A three-helix minibinder on the strand face of RimM: reading the interface change by change

The binder covers a face of the target built mostly from neighboring beta strands, plus a few loop residues. It is a mixed surface: a greasy strip of isoleucine, methionine, proline and aromatic side chains, with lysines and glutamates around it. The target is the ribosome maturation factor RimM from an alphaproteobacterium, and the binder is a 72-residue minibinder. Structures and binding effects here are all computed from models, and nothing has been tested at the bench.

Target (RimM): MISKKDDLILVGAISGAKGLKGEVLIKYFAQNPSVFKNYSYIFIGPLRAKYSIDRCTSQKENISVTFNEINDRTEAEKLKGQEIFIEKTQLKDLNEDEWYHQDLIGLKVETLEGKKLGIIKAIYNFGAGDILEIKLTNNKIEMIPFNKDFVLDIILNDKVIISDMDF
Starting binder: MSKYERRFERKREELRKGLAEKGVTDYPEGTLDGFTNVFATIEEKMGTEYTEEEYKEVMAKLFKLMLAYLNR

In the starting model, helix 2 of the binder lies over the target's Tyr124 and Phe126, with Phe35, Val38, Thr41 and Ile42 facing them. Helix 3 runs along the target's Ile131, Ile141, Met143, Ile144 and Pro145. The loop between these helices brings Lys45 and Tyr50 to polar partners on the target. Each step below is compared with the working design, meaning the best one so far.

1. Step 1 is Glu57Asp/Tyr69Phe, both in helix 3. Glu57 hydrogen-bonds to the backbone of the target's Ile141, and Tyr69 packs against the target's Phe126. The pair is predicted to bind more tightly, so it becomes the working design. Asp57 now has only marginal contact with Ile141, while Phe69 reaches both Phe126 and Ala128. The pose shifts: binder Lys61 gains a hydrogen bond to the backbone of Ile141, and Leu62 loses its packing on Met143. With gains and losses mixed, the contacts don't settle the reason.

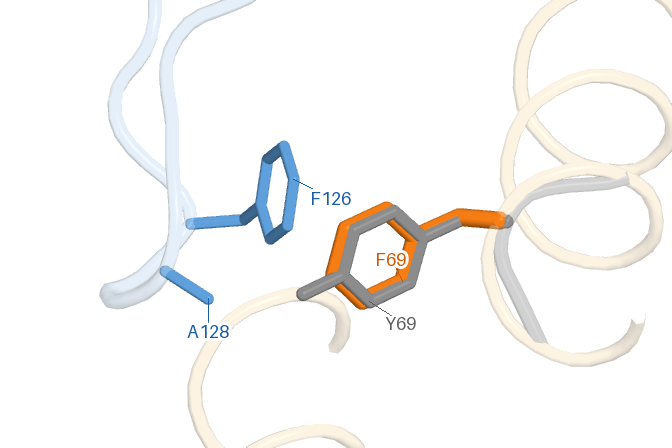
Tyr69Phe with the target's Phe126 and Ala128; the old side chain is gray, the new one orange and the target's residues blue. Each close-up shows one of several predicted models, with close polar atoms joined by dashes; the text goes by what most predictions agree on, which may be fewer bonds.

2. Step 2 is Val38Thr/Tyr50Phe/Leu65Val. In the working design, Val38 packs on the target's Tyr124 and Phe126, Tyr50 hydrogen-bonds to Tyr124 and Glu133, and Leu65 sits on Ile131, Met143, Ile144 and Pro145. Computed binding goes down sharply, and the working design stays. Val65 keeps all four neighbors, but Thr38 loses Phe126 and Phe50 keeps only its packing on Ile141. A likely contributor is that phenylalanine has no hydroxyl with which to replace the lost hydrogen bonds.

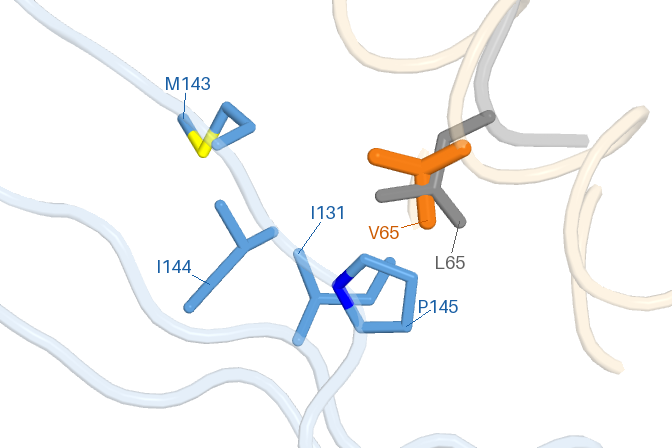
Leu65Val with the target's Ile131, Met143, Ile144 and Pro145.

3. Step 3 is Phe35Tyr/Lys45Glu. Phe35, in helix 2, packs on the target's Phe126; Lys45, in the loop, packs on and hydrogen-bonds to Tyr124. The combination is predicted to weaken binding greatly and is dropped. Tyr35 still covers Phe126 and also touches Gly127, but Glu45 has no lasting contact with the target, and Thr41 comes away from Tyr124. The loss of the lysine's hold on Tyr124 probably matters here, though the two changes are not separated.

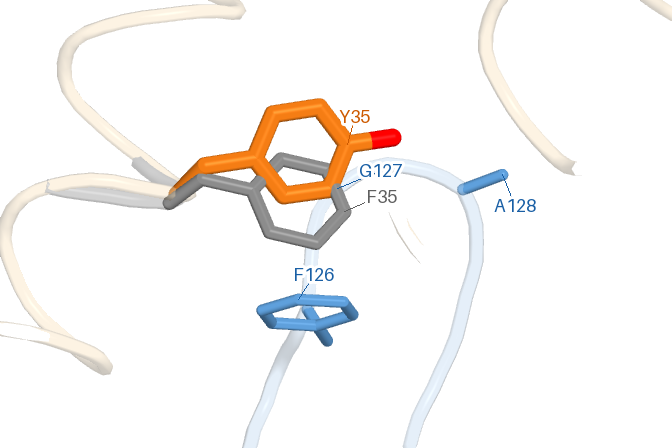
Phe35Tyr with the target's Phe126, Gly127 and Ala128.

4. Step 4 is Lys45Ile/Tyr50Leu/Lys61Tyr. Lys45 and Tyr50 both hydrogen-bond to the target's Tyr124, and Tyr50 also to Glu133. Lys61, in helix 3, forms a salt bridge with Glu142 and a hydrogen bond to the backbone of Ile141. The triple change is predicted to impair binding severely, so the working design is unchanged. The model can't place this variant reliably, which leaves no new contacts to read. One plausible factor is that three polar anchors give way together, two of them to purely greasy side chains.

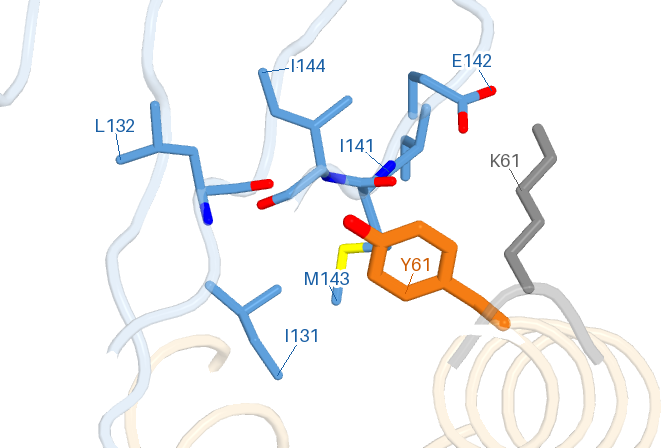
Lys61Tyr with the target's Ile141, Glu142, Met143 and nearby strand residues.

5. Step 5 is Tyr50Lys/Leu65Asp/Met66Tyr. Tyr50 has the polar contacts just described, Leu65 sits in the greasy strip formed by the target's Ile131, Met143, Ile144 and Pro145, and Met66 has no steady target contact. Binding is computed to be far weaker, and the variant is set aside. Its placement is too uncertain for a contact-by-contact reading. A charged aspartate suits a greasy strip poorly, which may be a large part of the problem.

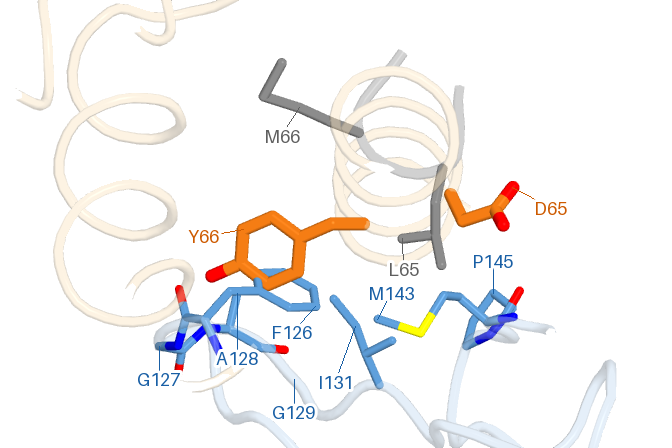
Leu65Asp and Met66Tyr with the target's Phe126, Ile131, Met143, Pro145 and nearby loop residues.

6. Step 6 is Thr41Glu/Met46Pro/Leu65Phe. Thr41 packs on the target's Tyr124, Met46 makes no steady contact, and Leu65 covers Ile131, Met143, Ile144 and Pro145. This set is predicted to improve binding and becomes the working design. Phe65 keeps those four neighbors and adds Phe126. Glu41 still packs on Tyr124, although it lies near the like-charged Glu83, and Pro46 touches nothing steadily. In the shifted pose, Asp57 hydrogen-bonds to the backbone of Ile141, and Tyr50 moves its packing from Ile141 to Lys121. The broader reach of Phe65 is a reasonable explanation, but the three changes arrive together.

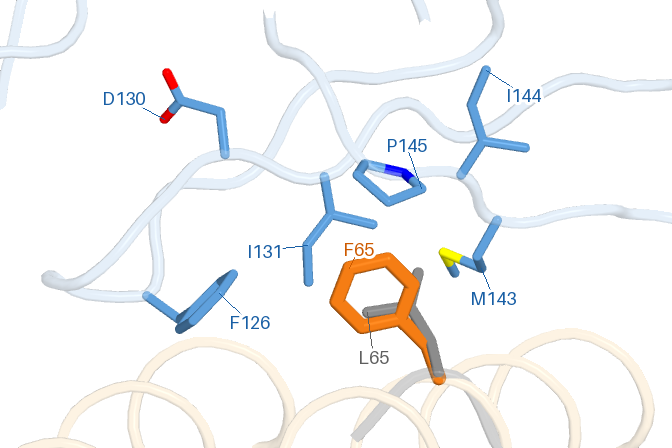
Leu65Phe with the target's Phe126, Ile131, Met143, Ile144 and Pro145.

7. Step 7 is Val38Tyr/Glu41Arg/Lys61Asp. Val38 packs on the target's Tyr124 and Phe126, Glu41 on Tyr124, and Lys61 pairs with Glu142. Predicted binding drops steeply, and the working design holds. The variant has no dependable pose. Reversing the charge at position 61 would set an aspartate where the lysine met Glu142, so repulsion is a likely contributor.

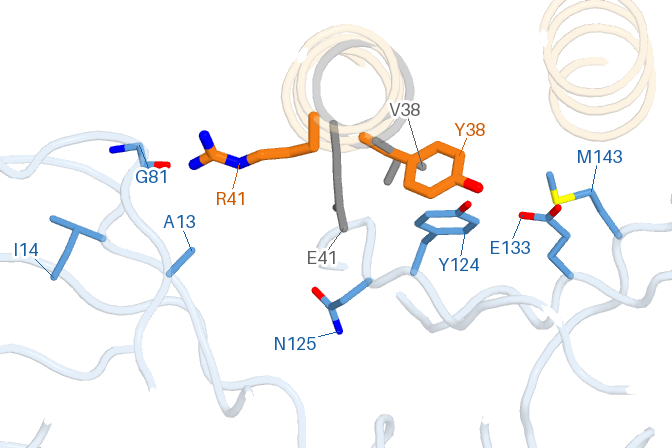
Val38Tyr and Glu41Arg with the target's Tyr124, Asn125, Glu133, Met143 and nearby residues.

8. Step 8 is Lys45Arg/Tyr50Arg/Glu54Tyr. Lys45 hydrogen-bonds to the target's Tyr124, Tyr50 hydrogen-bonds to Glu133 and packs on Lys121, and Glu54 forms a salt bridge with Lys135. The three together are predicted to bind more weakly, and they are not kept. Arg45 only grazes Ala122 and Tyr124, and Arg50 finds no steady partner. Tyr54 does gain a hydrogen bond to Glu133 and packing on Ile141. That gain probably doesn't make up for the lost salt bridge and loop contacts.

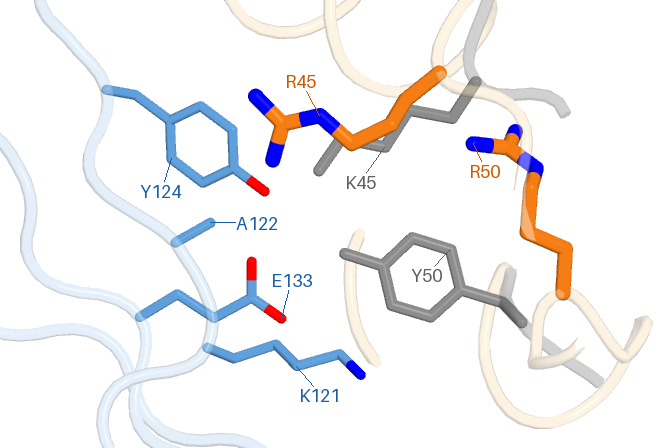
Lys45Arg and Tyr50Arg with the target's Lys121, Ala122, Tyr124 and Glu133.

9. Step 9 is Lys45Gln/Leu62Tyr. Lys45 holds the target's Tyr124, and Leu62, in helix 3, packs on Met143. Computed binding goes down by a wide margin, so the working design remains. Tyr62 packs on both Ile131 and Met143, and Val58 gains contact with Glu133, but Gln45 makes no lasting contact and Thr31 loses Phe126. Glutamine is shorter than lysine and uncharged, which may be why it fails to keep the loop contact.

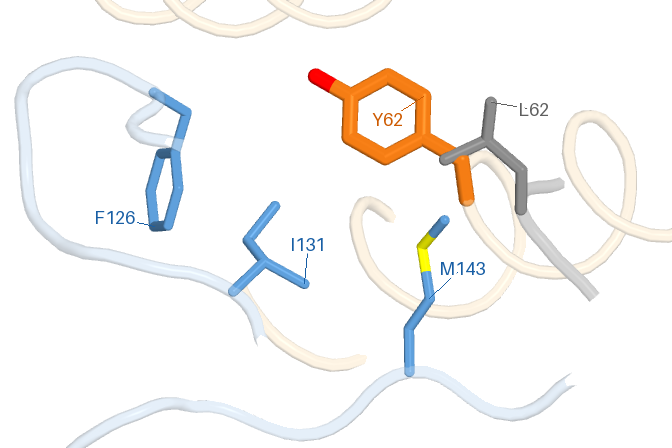
Leu62Tyr with the target's Phe126, Ile131 and Met143.

10. Step 10 is Lys45Leu/Phe65Leu/Phe69Trp. Lys45 contacts the target's Tyr124, Phe65 spans Phe126 and the greasy strip, and Phe69 packs on Phe126. The variant is predicted to impair binding, and the working design is kept. Leu65 no longer reaches Phe126, Leu45 has only slight contact with Gln59 and Tyr124, and Asp57 loses its hydrogen bond to the backbone of Ile141. Trp69 packs on Phe126 and Ala128, and Tyr50 regains Ile141. The smaller side chain at 65 and the lost polar contacts are the likeliest causes.

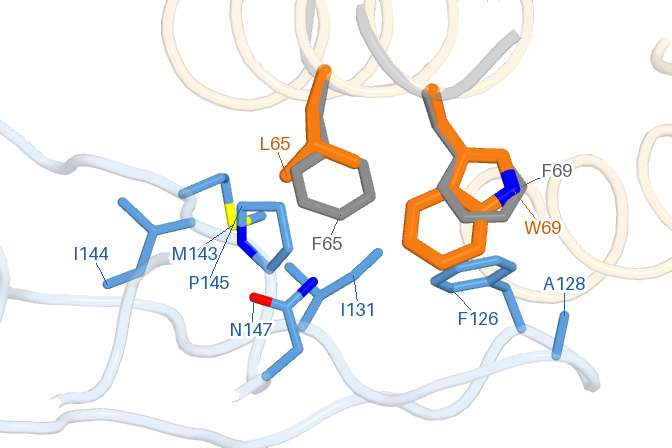
Phe65Leu and Phe69Trp with the target's Phe126, Ala128, Ile131, Met143, Ile144 and Pro145.

11. Step 11 is Glu5Thr/Lys61Phe. Glu5, in helix 1, has no steady target contact in the working design, while Lys61 has its salt bridge with the target's Glu142 and its hydrogen bond to the backbone of Ile141. The pair is predicted to weaken binding greatly and goes no further. No trustworthy pose comes out of the model. Phenylalanine can't form a salt bridge, so an unpaired Glu142 may be part of the cost.

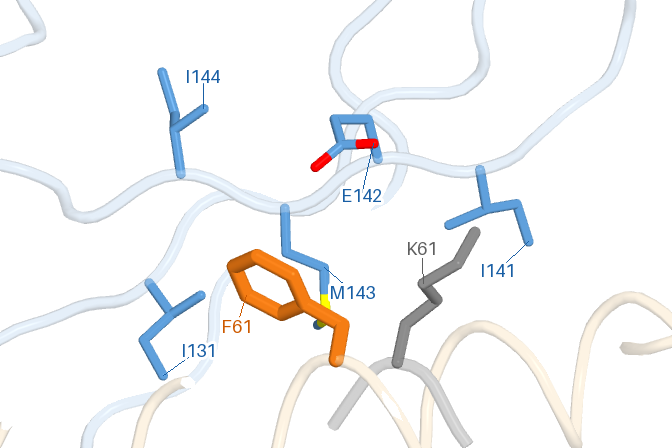
Lys61Phe with the target's Ile131, Ile141, Glu142, Met143 and Ile144.

12. Step 12 is Phe35Val/Val38Arg. Both residues are in helix 2 and pack on the target's Phe126; Val38 also touches Tyr124. Binding is computed to fall heavily, and the working design stands. The modeled position of the variant is unreliable. The likely trouble is a smaller side chain and a charged one arriving together at an aromatic patch.

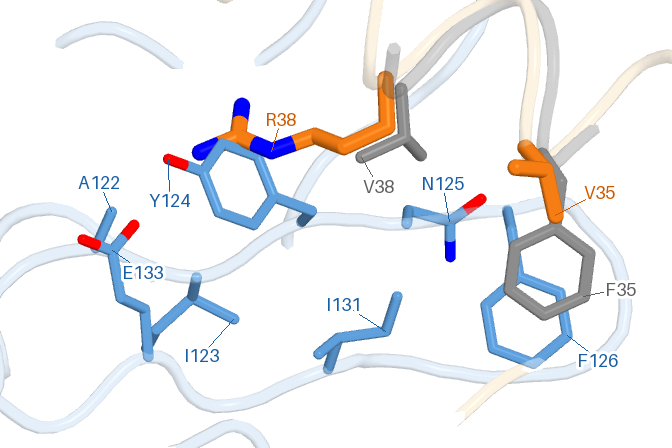
Phe35Val and Val38Arg with the target's Tyr124, Phe126, Ile131, Glu133 and nearby strand residues.

13. Step 13 is Glu41Leu/Lys61Glu/Phe65Ala. Glu41 packs on the target's Tyr124, Lys61 pairs with Glu142, and Phe65 covers Phe126, Ile131, Met143, Ile144 and Pro145. This combination is predicted to bind much more weakly and is rejected. The model gives no placement worth interpreting. Alanine is far too small to replace phenylalanine's contacts, and Glu61 would face a like charge; either could contribute.

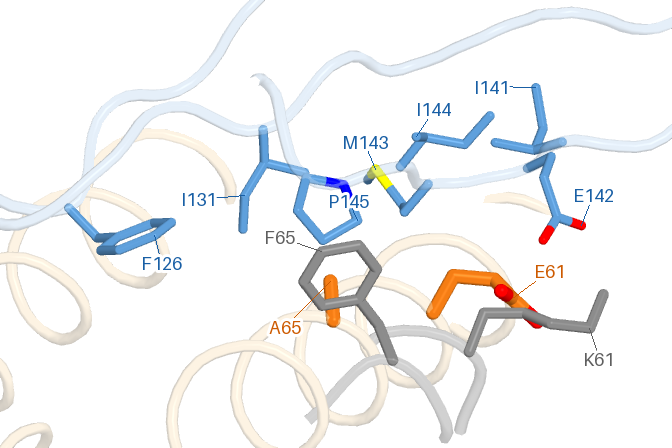
Lys61Glu and Phe65Ala with the target's Phe126, Ile131, Glu142, Met143, Ile144 and Pro145.

14. Step 14 is Phe35Leu/Arg72Lys. Phe35 packs on the target's Phe126, and Arg72, at the end of the chain, has no steady contact. Predicted binding is strongly impaired, leaving the working design in place. With the pose uncertain, the contacts can't explain the result. Leucine is greasy but lacks the aromatic ring, which may count next to Phe126.

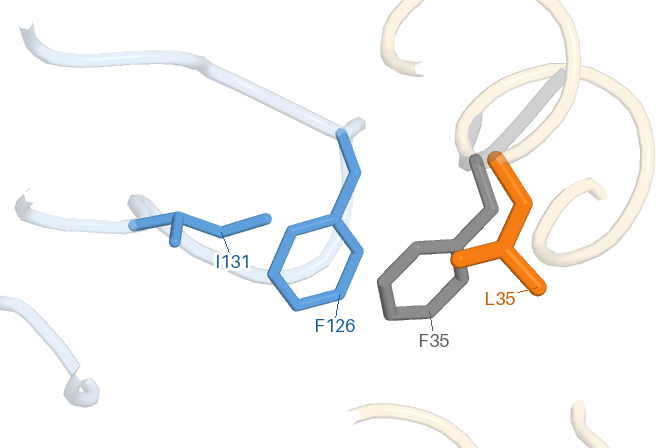
Phe35Leu with the target's Phe126 and Ile131.

15. Step 15 is Glu5Ala/Glu49Met. Glu5 makes no steady contact here, and Glu49, in the loop, only brushes the target's Lys121. Even so, computed binding goes down a long way, and the change is not adopted. The variant can't be placed with confidence. Losing two negative charges on a binder that faces target lysines may hurt, but the weak starting contacts don't account for so large a drop.

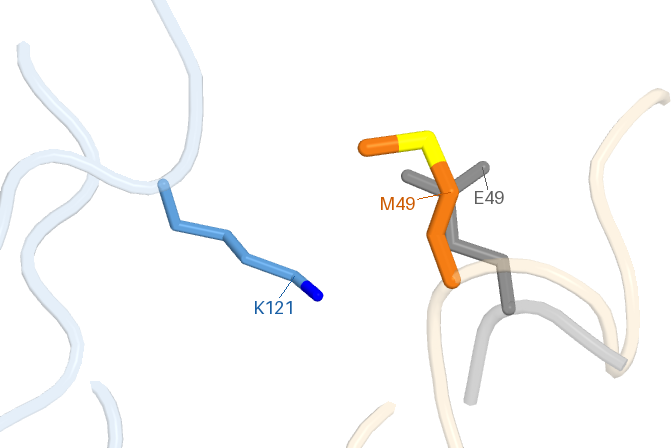
Glu49Met with the target's Lys121.

16. Step 16 is Asp57Asn/Phe65Trp. Asp57 hydrogen-bonds to the backbone of the target's Ile141, and Phe65 packs on Phe126, Ile131, Met143, Ile144 and Pro145. The pair is predicted to weaken binding markedly, and the working design carries on. Asn57 keeps its hydrogen bond. Trp65 packs only on Ile131 and Pro145, with a new hydrogen bond to the backbone of Met143, and the shifted pose costs Lys45 its packing on Tyr124. Tryptophan is probably too bulky to settle where phenylalanine does.

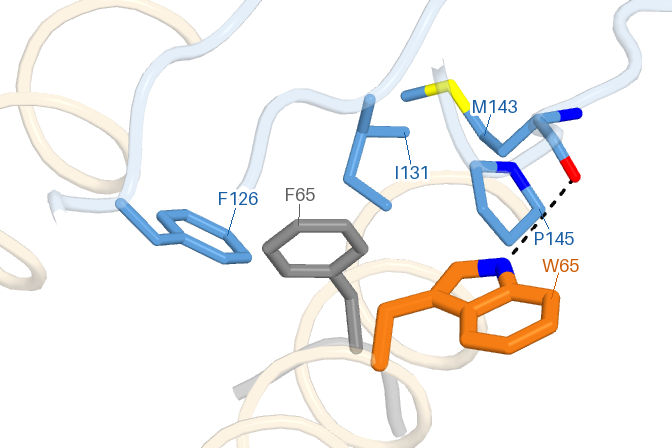
Phe65Trp with the target's Phe126, Ile131, Met143 and Pro145.

17. Step 17 is Gly18Ala/Ala40Leu/Phe69Tyr. Gly18, in helix 1, and Ala40, in helix 2, have no steady target contact; Phe69 packs on the target's Phe126. The trio is predicted to strengthen binding and becomes the working design. Ala18 and Leu40 still make no steady contact, and Tyr69 packs on Phe126 just as Phe69 did. The interface therefore doesn't explain the gain. Alanine generally favors a helix more than glycine does, so a steadier binder is one possibility.

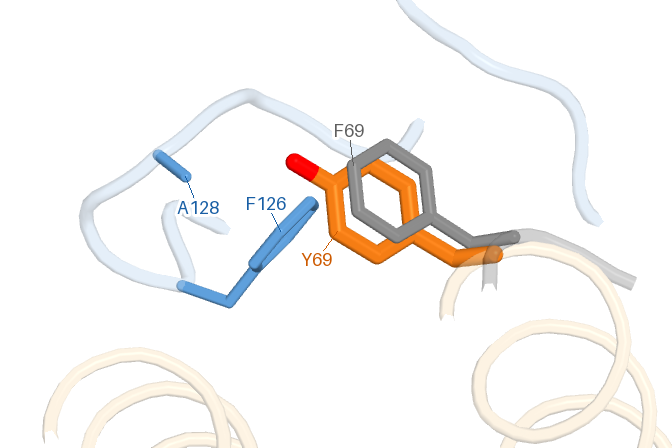
Phe69Tyr with the target's Phe126 and Ala128.

18. Step 18 is Asp57Glu/Leu62Ala/Phe65Leu. Asp57 hydrogen-bonds to the backbone of the target's Ile141, Leu62 packs on Met143, and Phe65 spans Phe126 and the greasy strip. Binding is predicted to be much weaker, and the working design is retained. No reliable pose is available. Two side chains shrink on the greasy side of helix 3, so lost packing is a fair guess.

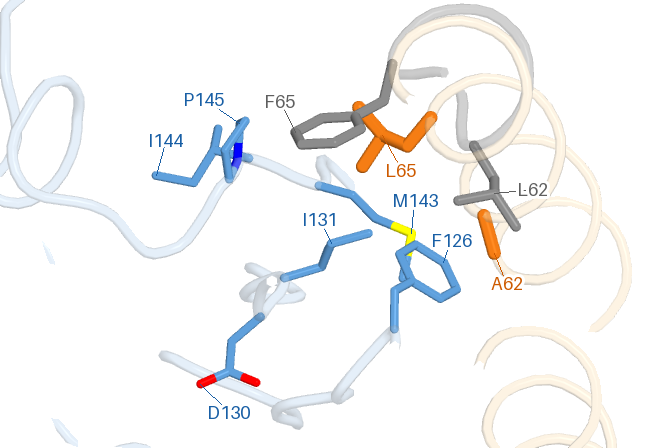
Leu62Ala and Phe65Leu with the target's Phe126, Ile131, Met143, Ile144 and Pro145.

The best design overall is the one from step 17. It is predicted to bind far more tightly than the start, from which it differs by Gly18Ala, Ala40Leu, Thr41Glu, Met46Pro, Glu57Asp and Leu65Phe; position 69 is back to tyrosine.

Best design: MSKYERRFERKREELRKALAEKGVTDYPEGTLDGFTNVFLEIEEKPGTEYTEEEYKDVMAKLFKFMLAYLNR

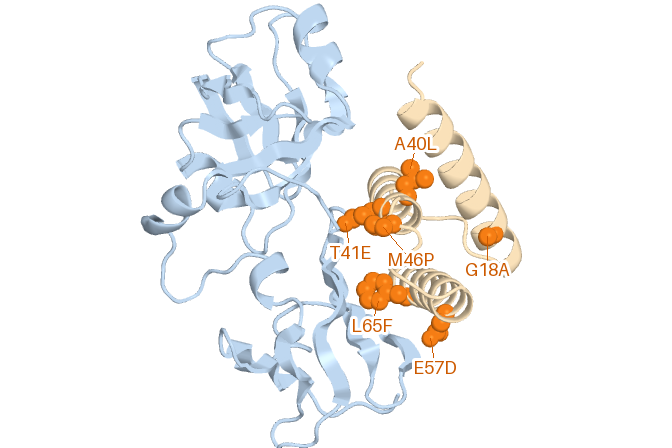
The whole complex, with the target in pale blue, the binder in pale orange and the side chains that differ from the start as orange spheres.

What does this target want from a binder? The predictions favor a greasy core framed by well-placed charges. Every change was tested in company, so these lessons describe patterns rather than proven single effects.

For the target's Phe126 and the strip from Ile131 to Pro145, position 65 is central. Phenylalanine is favored there; valine, leucine, alanine, tryptophan and aspartate all appear in sets that lose ground. Leucine at 62 supports it on Met143. In helix 2, Phe35 and Val38 look best left alone, since every set that replaces either is predicted to bind much more weakly. Position 69 is more forgiving: both phenylalanine and tyrosine occur in improved designs, and both pack on Phe126.

The polar positions seem just as demanding. Lys61 meets the target's Glu142, and no set with an aromatic or acidic residue there holds up. Lys45 and Tyr50 anchor the loop to Tyr124 and Glu133, and none of their replacements belongs to an improved set. In the best design, Glu5, Glu49 and Glu54 form salt bridges with the target's Lys80, Lys121 and Lys135, so acids are the sensible choice there. Asp57 hydrogen-bonds to the backbone of Ile141; its replacements were tried only alongside changes at 65, so their own effect is unclear.

The things to avoid are charge in the greasy strip, an acid facing Glu142, and side chains at 65 that are too small to reach Phe126 or too bulky to settle. Residues away from the interface deserve attention too, because step 17 is predicted to help without adding a contact that explains it.